The binder covered a helical surface of CsoR, a copper-sensing transcriptional repressor from Bacillales. Leucine, isoleucine, valine and methionine side chains made up much of this surface, with charged and polar residues among them. The binder was an 89-residue minibinder that met it with its second and third helices.

Target: MVLHSEKDNGSTGGETGIAPLASADAGTSCHTHTRDDDTERRSHHSDKVKNNLISRLNRIEGQIRGVKGMIEKDTYCDDVLNQIAAVQSALNSVGKLLLEGHMKSCVIERIQEGDTDVIDELLVTVNKLMK

Starting design: QESEEERKREKREILDAIKEMLRKKLEQGGSLVHALIEAKRALSKLKKFSKAELAEFFVELLLEVMKEEEEEEEEEEEERRRRRRRRSQ

In silico complex, binder last:
Amino acid sequence: MVLHSEKDNGSTGGETGIAPLASADAGTSCHTHTRDDDTERRSHHSDKVKNNLISRLNRIEGQIRGVKGMIEKDTYCDDVLNQIAAVQSALNSVGKLLLEGHMKSCVIERIQEGDTDVIDELLVTVNKLMK
Amino acid sequence: QESEEERKREKREILDAIKEMLRKKLEQGGSLVHALIEAKRALSKLKKFSKAELAEFFVELLLEVMKEEEEEEEEEEEERRRRRRRRSQ
Repeated sequence: MVLHSEKDNGSTGGETGIAPLASADAGTSCHTHTRDDDTERRSHHSDKVKNNLISRLNRIEGQIRGVKGMIEKDTYCDDVLNQIAAVQSALNSVGKLLLEGHMKSCVIERIQEGDTDVIDELLVTVNKLMK
Repeated sequence: QESEEERKREKREILDAIKEMLRKKLEQGGSLVHALIEAKRALSKLKKFSKAELAEFFVELLLEVMKEEEEEEEEEEEERRRRRRRRSQ
């Protein structure tokens, strides 16, 4: 999971513009070392969740290809729009599962280390992901 | 020990009260993010708990809200499917 570095205003309580995925910022994310066992890493016990997420994304890829085919065949617009809505819902579900895992692991860990500003970051993510 | 159990009871009561506030705001058509910001503000007024404890309360609140929304969406979809099945026989 990749989030941008902190580029908030730097004011008190104003560090809320930062997405929680920071692949270039080793100090902000509680993970991101691939194939390196000398640092704290995501639990291998989440392989089941990872495989579930990948499976959902594979299905969504197929759904998107279906939408493309419907457009190429001049399918009635309402039918295409209904399919697009299904894709949006499926992708939103993937995002919620990722957010849930993030909250239970990285966010909690940062709070326990004294970083309560992560809550403002979380609210920004929720605003982008959920209506 | 008794103090810790009292804190757990207070935590549950606080979370339930804030969840009720959130449900009412969402029923009135408010946005989830706006309601959550209000919840964070309400939690910050509880001086008995540390900032870390309040942040953990907020995470627990959000997790519960997300789970309940998923359950409600599933129930609504099942009800629609049952109504369609009865009509089409």

All structures and binding outcomes here were computed, and none was measured. Each mutant was made from the template, meaning the best design up to that point, and compared with it.

## Mutant 1

The edits were F58->I/E70->S/E73->Y. On binder helix 3, F58 lay against target I119 and L123, E70 had no lasting contact, and E73 grazed target K96. Predicted affinity decreased sharply, and the starting design remained the template. No reliable complex emerged. The smaller, branched isoleucine may have covered the I119/L123 patch poorly, though the other edits could have contributed.

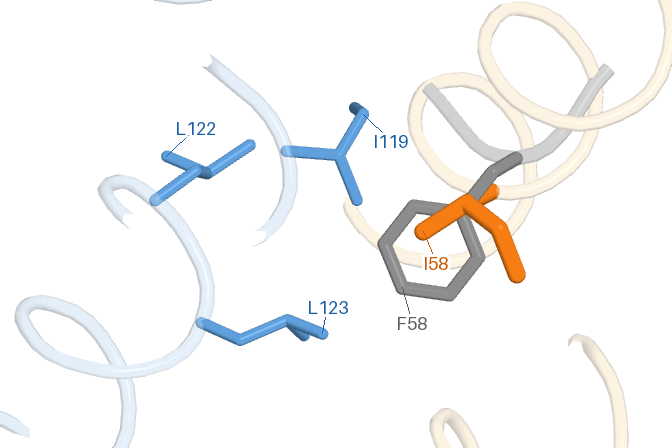
F58->I beside target I119, L122 and L123, with the old side chain gray, the new one orange and target residues blue. These views use one predicted model apiece and draw its polar contacts as dashes; the description keeps to bonds found in a majority of the models.

## Mutant 2

F58->L/L62->I changed F58 again, along with L62, which rested on target M103 and L122. The predicted effect on binding was strongly negative, and the edits were dropped. The binder could not be placed with confidence. Both new residues were hydrophobic, which suggested that size and shape also mattered in this region.

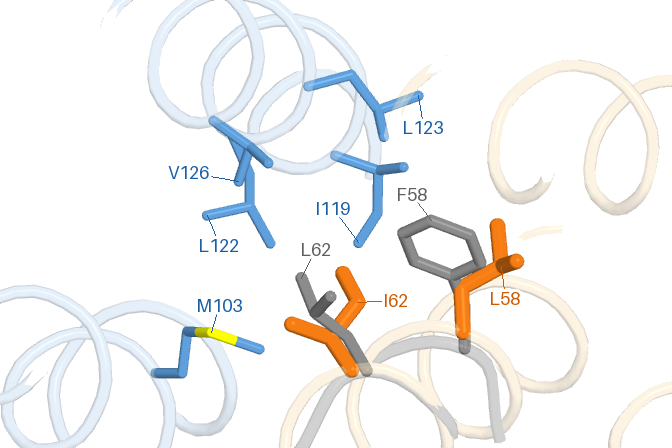
F58->L/L62->I near target M103, I119, L122, L123 and V126.

## Mutant 3

A55->T/M66->A altered both ends of the contact strip on helix 3. A55 sat against target I111, T116 and I119, and M66 against K96, L99 and M103. With these edits in place, modelled binding fell steeply, so neither was kept. The binding position became uncertain. Threonine may have crowded a snug site, or alanine may have left the methionine's space empty.

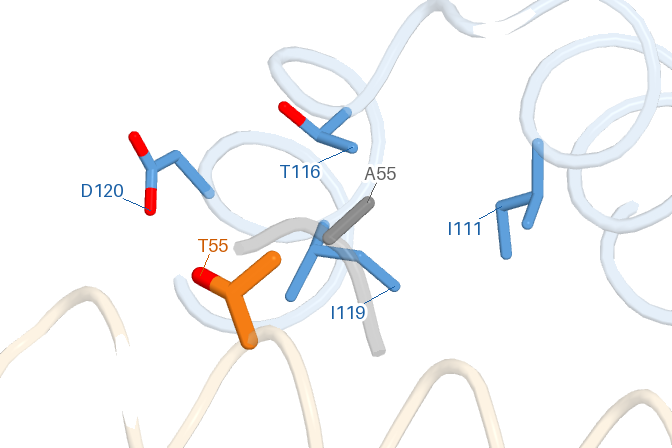
A55->T among target I111, T116, I119 and D120.

## Mutant 4

In A52->V/L62->F, the old alanine only brushed target I111 and T116, while the leucine touched M103 and L122. The mutant was predicted to associate more readily than the template, and replaced it.

V52 packed against target I111, and F62 spread across L99, M103, L122 and V126. Binder L36 gained contact with target L123, while binder L32, I37 and E56 lost their packing on M130, L123 and I111, respectively. The broad ring probably filled a hydrophobic hollow more completely than leucine had, although valine's share of the gain could not be separated.

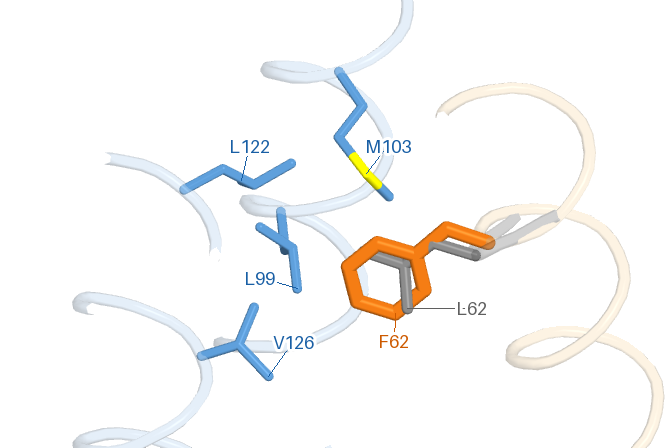
L62->F among target L99, M103, L122 and V126.

## Mutant 5

L36->F/V52->I/A55->V enlarged three binder side chains. L36, on helix 2, touched target L123, V52 touched I111, and A55 touched I111 and T116. Computed affinity decreased greatly, and the template stood. No dependable arrangement was found. Extra bulk may have held the helices away from the target, and as with A55->T, a branched residue at 55 was one suspect.

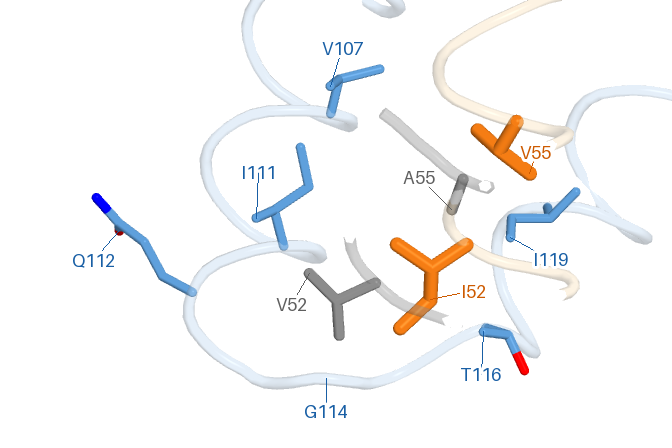
V52->I/A55->V near target V107, I111, Q112, T116 and I119.

## Mutant 6

F62->E/L63->M replaced the ring lying on target L99, M103, L122 and V126, and the leucine lying on E100, M103 and K104. The modelled effect on binding was severely negative, and the pair was discarded. The complex was too uncertain to give contacts. Burying a carboxylate among nonpolar side chains is costly, making glutamate the likelier cause.

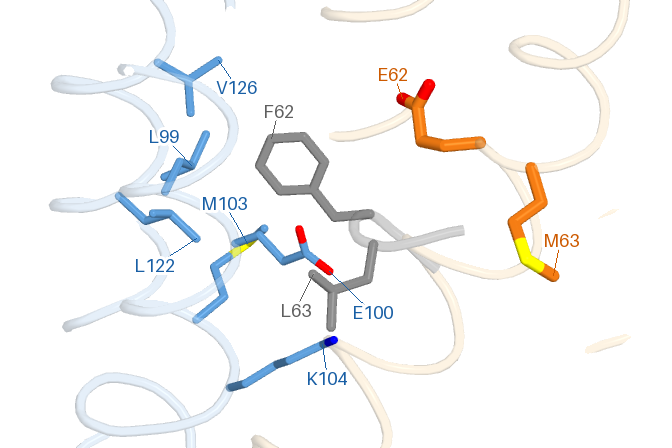
F62->E/L63->M laid onto the template's pose, near target L99, E100, M103, K104, L122 and V126.

## Mutant 7

K40->V/F62->H paired another replacement of F62 with an edit on helix 2, where K40 leaned on target I119 and formed a salt bridge with D120. With both in place, predicted binding fell a long way, leaving the template unchanged. The binder found no convincing position. Valine could not form the salt bridge, and histidine offered a smaller, polar ring to a nonpolar site. Either might have explained the loss.

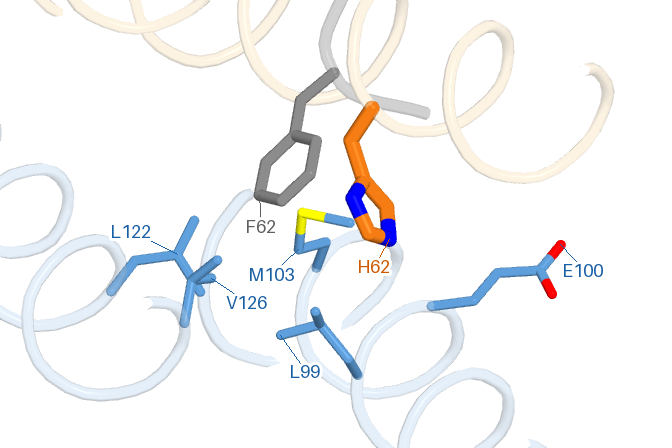
F62->H laid onto the template's pose, near target L99, M103, L122 and V126.

## Mutant 8

The edits were F58->Y/L63->A. F58 covered target I119 and L123, and L63 met E100, M103 and K104. This mutant was expected to associate far less readily than the template and was set aside. Its placement was unreliable. Alanine presumably gave up the packing on M103 and the neighboring side-chain stems, while tyrosine brought a hydroxyl to a hydrophobic patch.

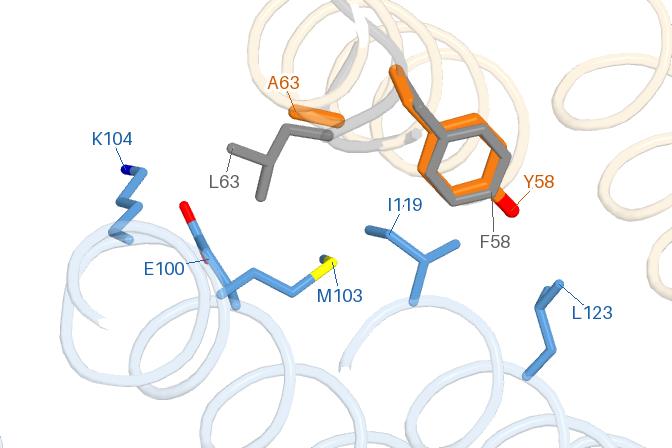
F58->Y/L63->A laid onto the template's pose, near target E100, M103, K104, I119 and L123.

## Mutant 9

F62->M/L63->W/E73->I changed the two residues sharing target M103, plus E73, which in this template formed a salt bridge with target K96. Predicted affinity decreased heavily, and no edit was retained. No trustworthy complex was obtained. Methionine lacked the ring's flat face, tryptophan may have been too large, and isoleucine removed the charge pair, so no single cause stood out.

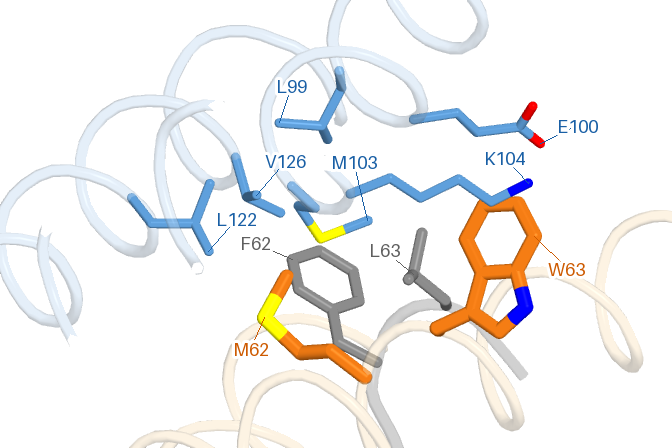
F62->M/L63->W near target L99, E100, M103, K104, L122 and V126.

## Mutant 10

In S31->R/E56->L/M66->L, the serine lay in a binder loop without a steady target contact. E56 hydrogen-bonded to target Q112, and M66 touched K96, L99 and M103. The predicted effect on binding was positive, and this mutant became the template.

R31 hydrogen-bonded to target N127 and to the backbone of N127 and M130. L56 packed on I111, while L66 kept only K96. Binder V33 picked up target L123 and binder E69 formed a salt bridge with K96, though binder E70 came near the like-charged E100. Arginine's reach and hydrogen-bond donors plausibly secured the end of the target helix, and leucine at 56 suited the nonpolar I111. None of the edits was tested alone.

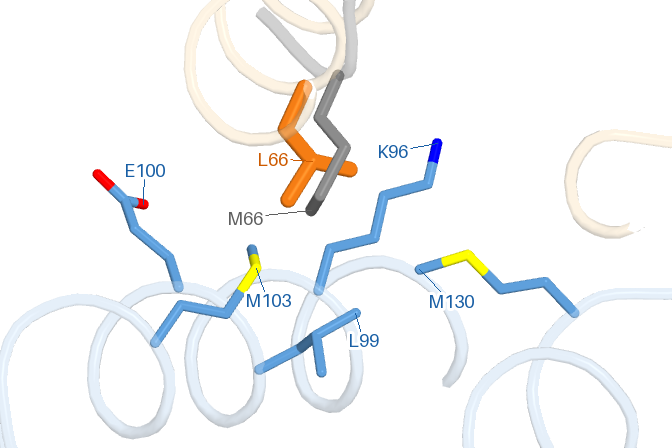
M66->L near target K96, L99, E100, M103 and M130.

## Mutant 11

L43->I/E60->L changed residues on binder helices 2 and 3 that had no persistent target contact. With the pair in place, computed binding fell, and the template was kept. Neither new residue engaged the target. Binder L66 gained E100 and M103, but R31 lost its bond to the N127 backbone and V33 lost L123. The edits may have shifted the binder's helices indirectly.

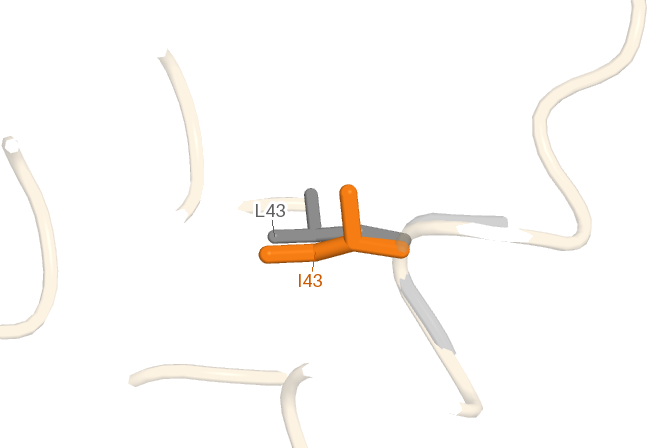
L43->I, with no target residue close enough to draw.

## Mutant 12

E4->R/F57->V/S88->A involved E4 on helix 1 and F57 and S88 on helix 3, none in steady contact with the target. The mutant was predicted to associate less readily than the template and was not adopted. The new residues also stayed clear, although binder V33 lost target L123. The contacts did little to explain the drop, but removing F57 might have loosened the binder's own packing.

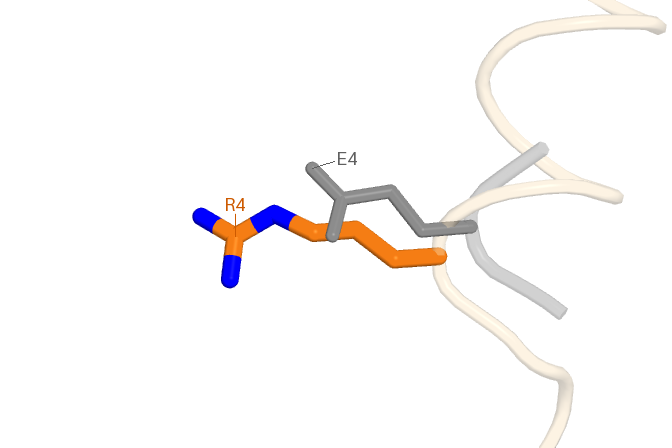
E4->R, with no target residue near enough to show.

## Mutant 13

E4->P/I18->V/E76->A changed two residues on helix 1 and one on helix 3, all without stable target contacts. Predicted affinity was roughly maintained, and the template stayed. The replacements made no lasting contacts either. Proline usually disrupts helices, but was probably tolerated so near the start of the chain.

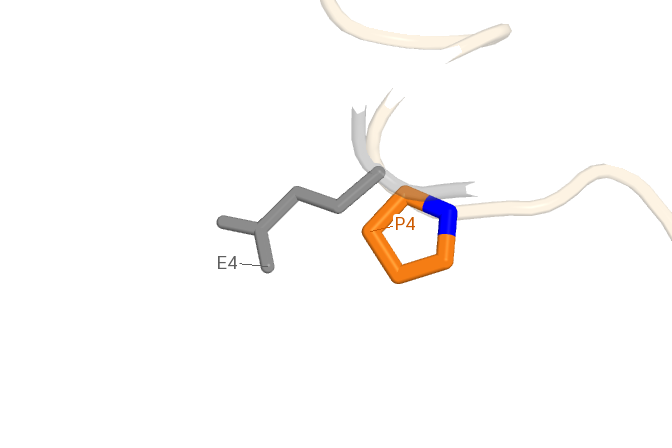
E4->P, with no target residue within drawing range.

## Mutant 14

In V33->S/F58->H, the valine on helix 2 had rested on target L123, V126 and N127, and the phenylalanine on I119 and L123. The computed effect on binding was negative, so the edits were not carried forward. S33 kept V126 and N127 and hydrogen-bonded to N127, but lost L123. H58 retained the ring's partners. The new bond apparently did not make up for placing polar groups on a hydrophobic surface.

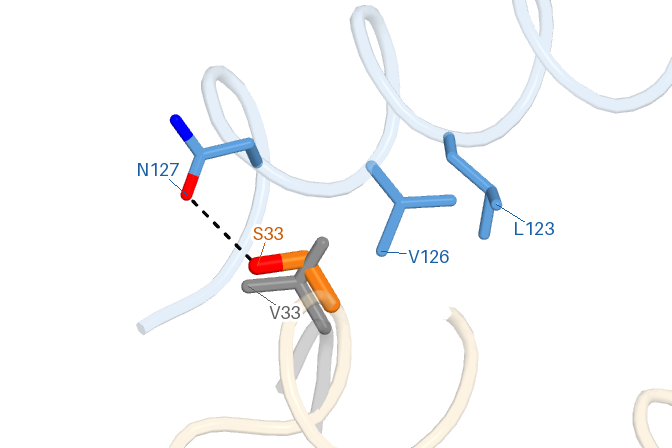
V33->S beside target L123, V126 and N127.

## Mutant 15

V33->N/F58->Y/L66->Y changed the same two residues, which shared target L123, together with L66, which touched K96. With these in place, predicted binding fell markedly, and the template held.

N33 hydrogen-bonded to N127 and touched M130 but left L123 and V126. Y58 kept only I119, and Y66 reached K96, L99 and M130. Binder L32 gained M130 and V59 gained M103, yet R31 lost its hydrogen bonds to N127 and M130. Poorer coverage of L123 and the loss of those bonds probably outweighed the additions.

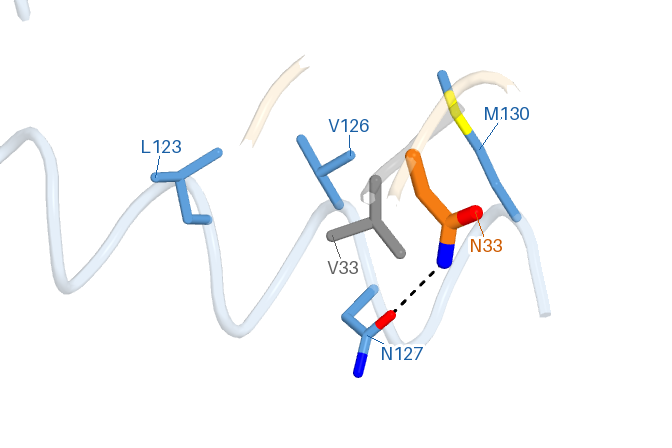
V33->N beside target L123, V126, N127 and M130.

## Mutant 16

L36->I/V52->L/L66->Q replaced residues that touched target L123, I111 and K96, respectively. The mutant was predicted to associate much less readily than the template and was rejected. No credible binding position emerged. As in mutant 5, reshaping 36 and enlarging 52 may have spoiled a close fit, and glutamine also made position 66 polar.

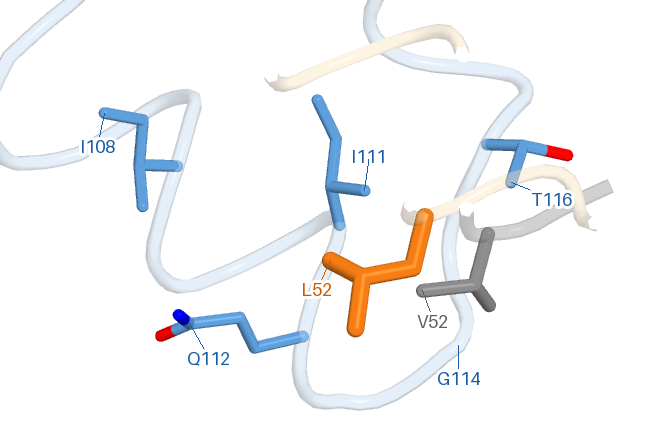
V52->L laid onto the template's pose, near target I108, I111, Q112 and T116.

## The resulting design

Mutant 10 was the best overall, carrying S31->R/A52->V/E56->L/L62->F/M66->L. Its interface was modelled with confidence, and it was predicted to bind far better than the starting design.

Final design: QESEEERKREKREILDAIKEMLRKKLEQGGRLVHALIEAKRALSKLKKFSKVELALFFVELFLEVLKEEEEEEEEEEEERRRRRRRRSQ

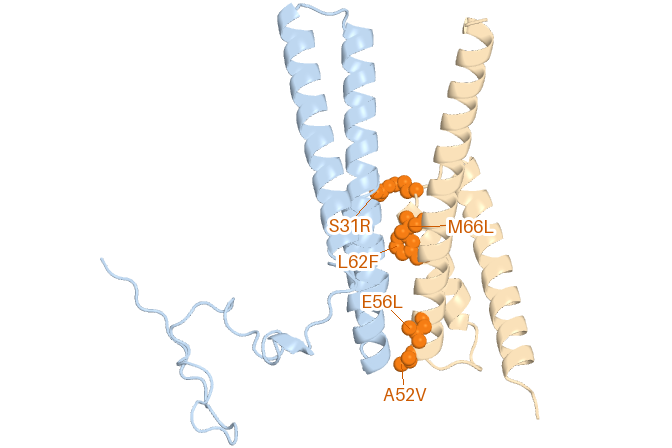
The whole final complex, with the target pale blue, the binder pale orange and side chains that differ from the start as orange spheres.

## What the predictions favored

The predictions favored a closely fitted hydrophobic center, with phenylalanine at binder 62 over target L99, M103, L122 and V126, and at 58 over I119 and L123. Around these, binder V33 and L36 covered L123, V59 met I108, and L63 lay on M103. Target I111 suited a small alanine at 55 flanked by V52 and L56. At the edges, the best model had binder R31 hydrogen-bonding to N127 and M130, K40 pairing with D120, and L66, E69 and E73 meeting K96.

The predictions disfavored polar or charged residues at 33, 58 and 62, aliphatic replacements for either ring, added bulk at 55 or beyond valine at 52, and alanine at 63 or 66. Even edits away from the interface sometimes lowered predicted binding. Because every mutant combined edits, these preferences remained inferences from combinations.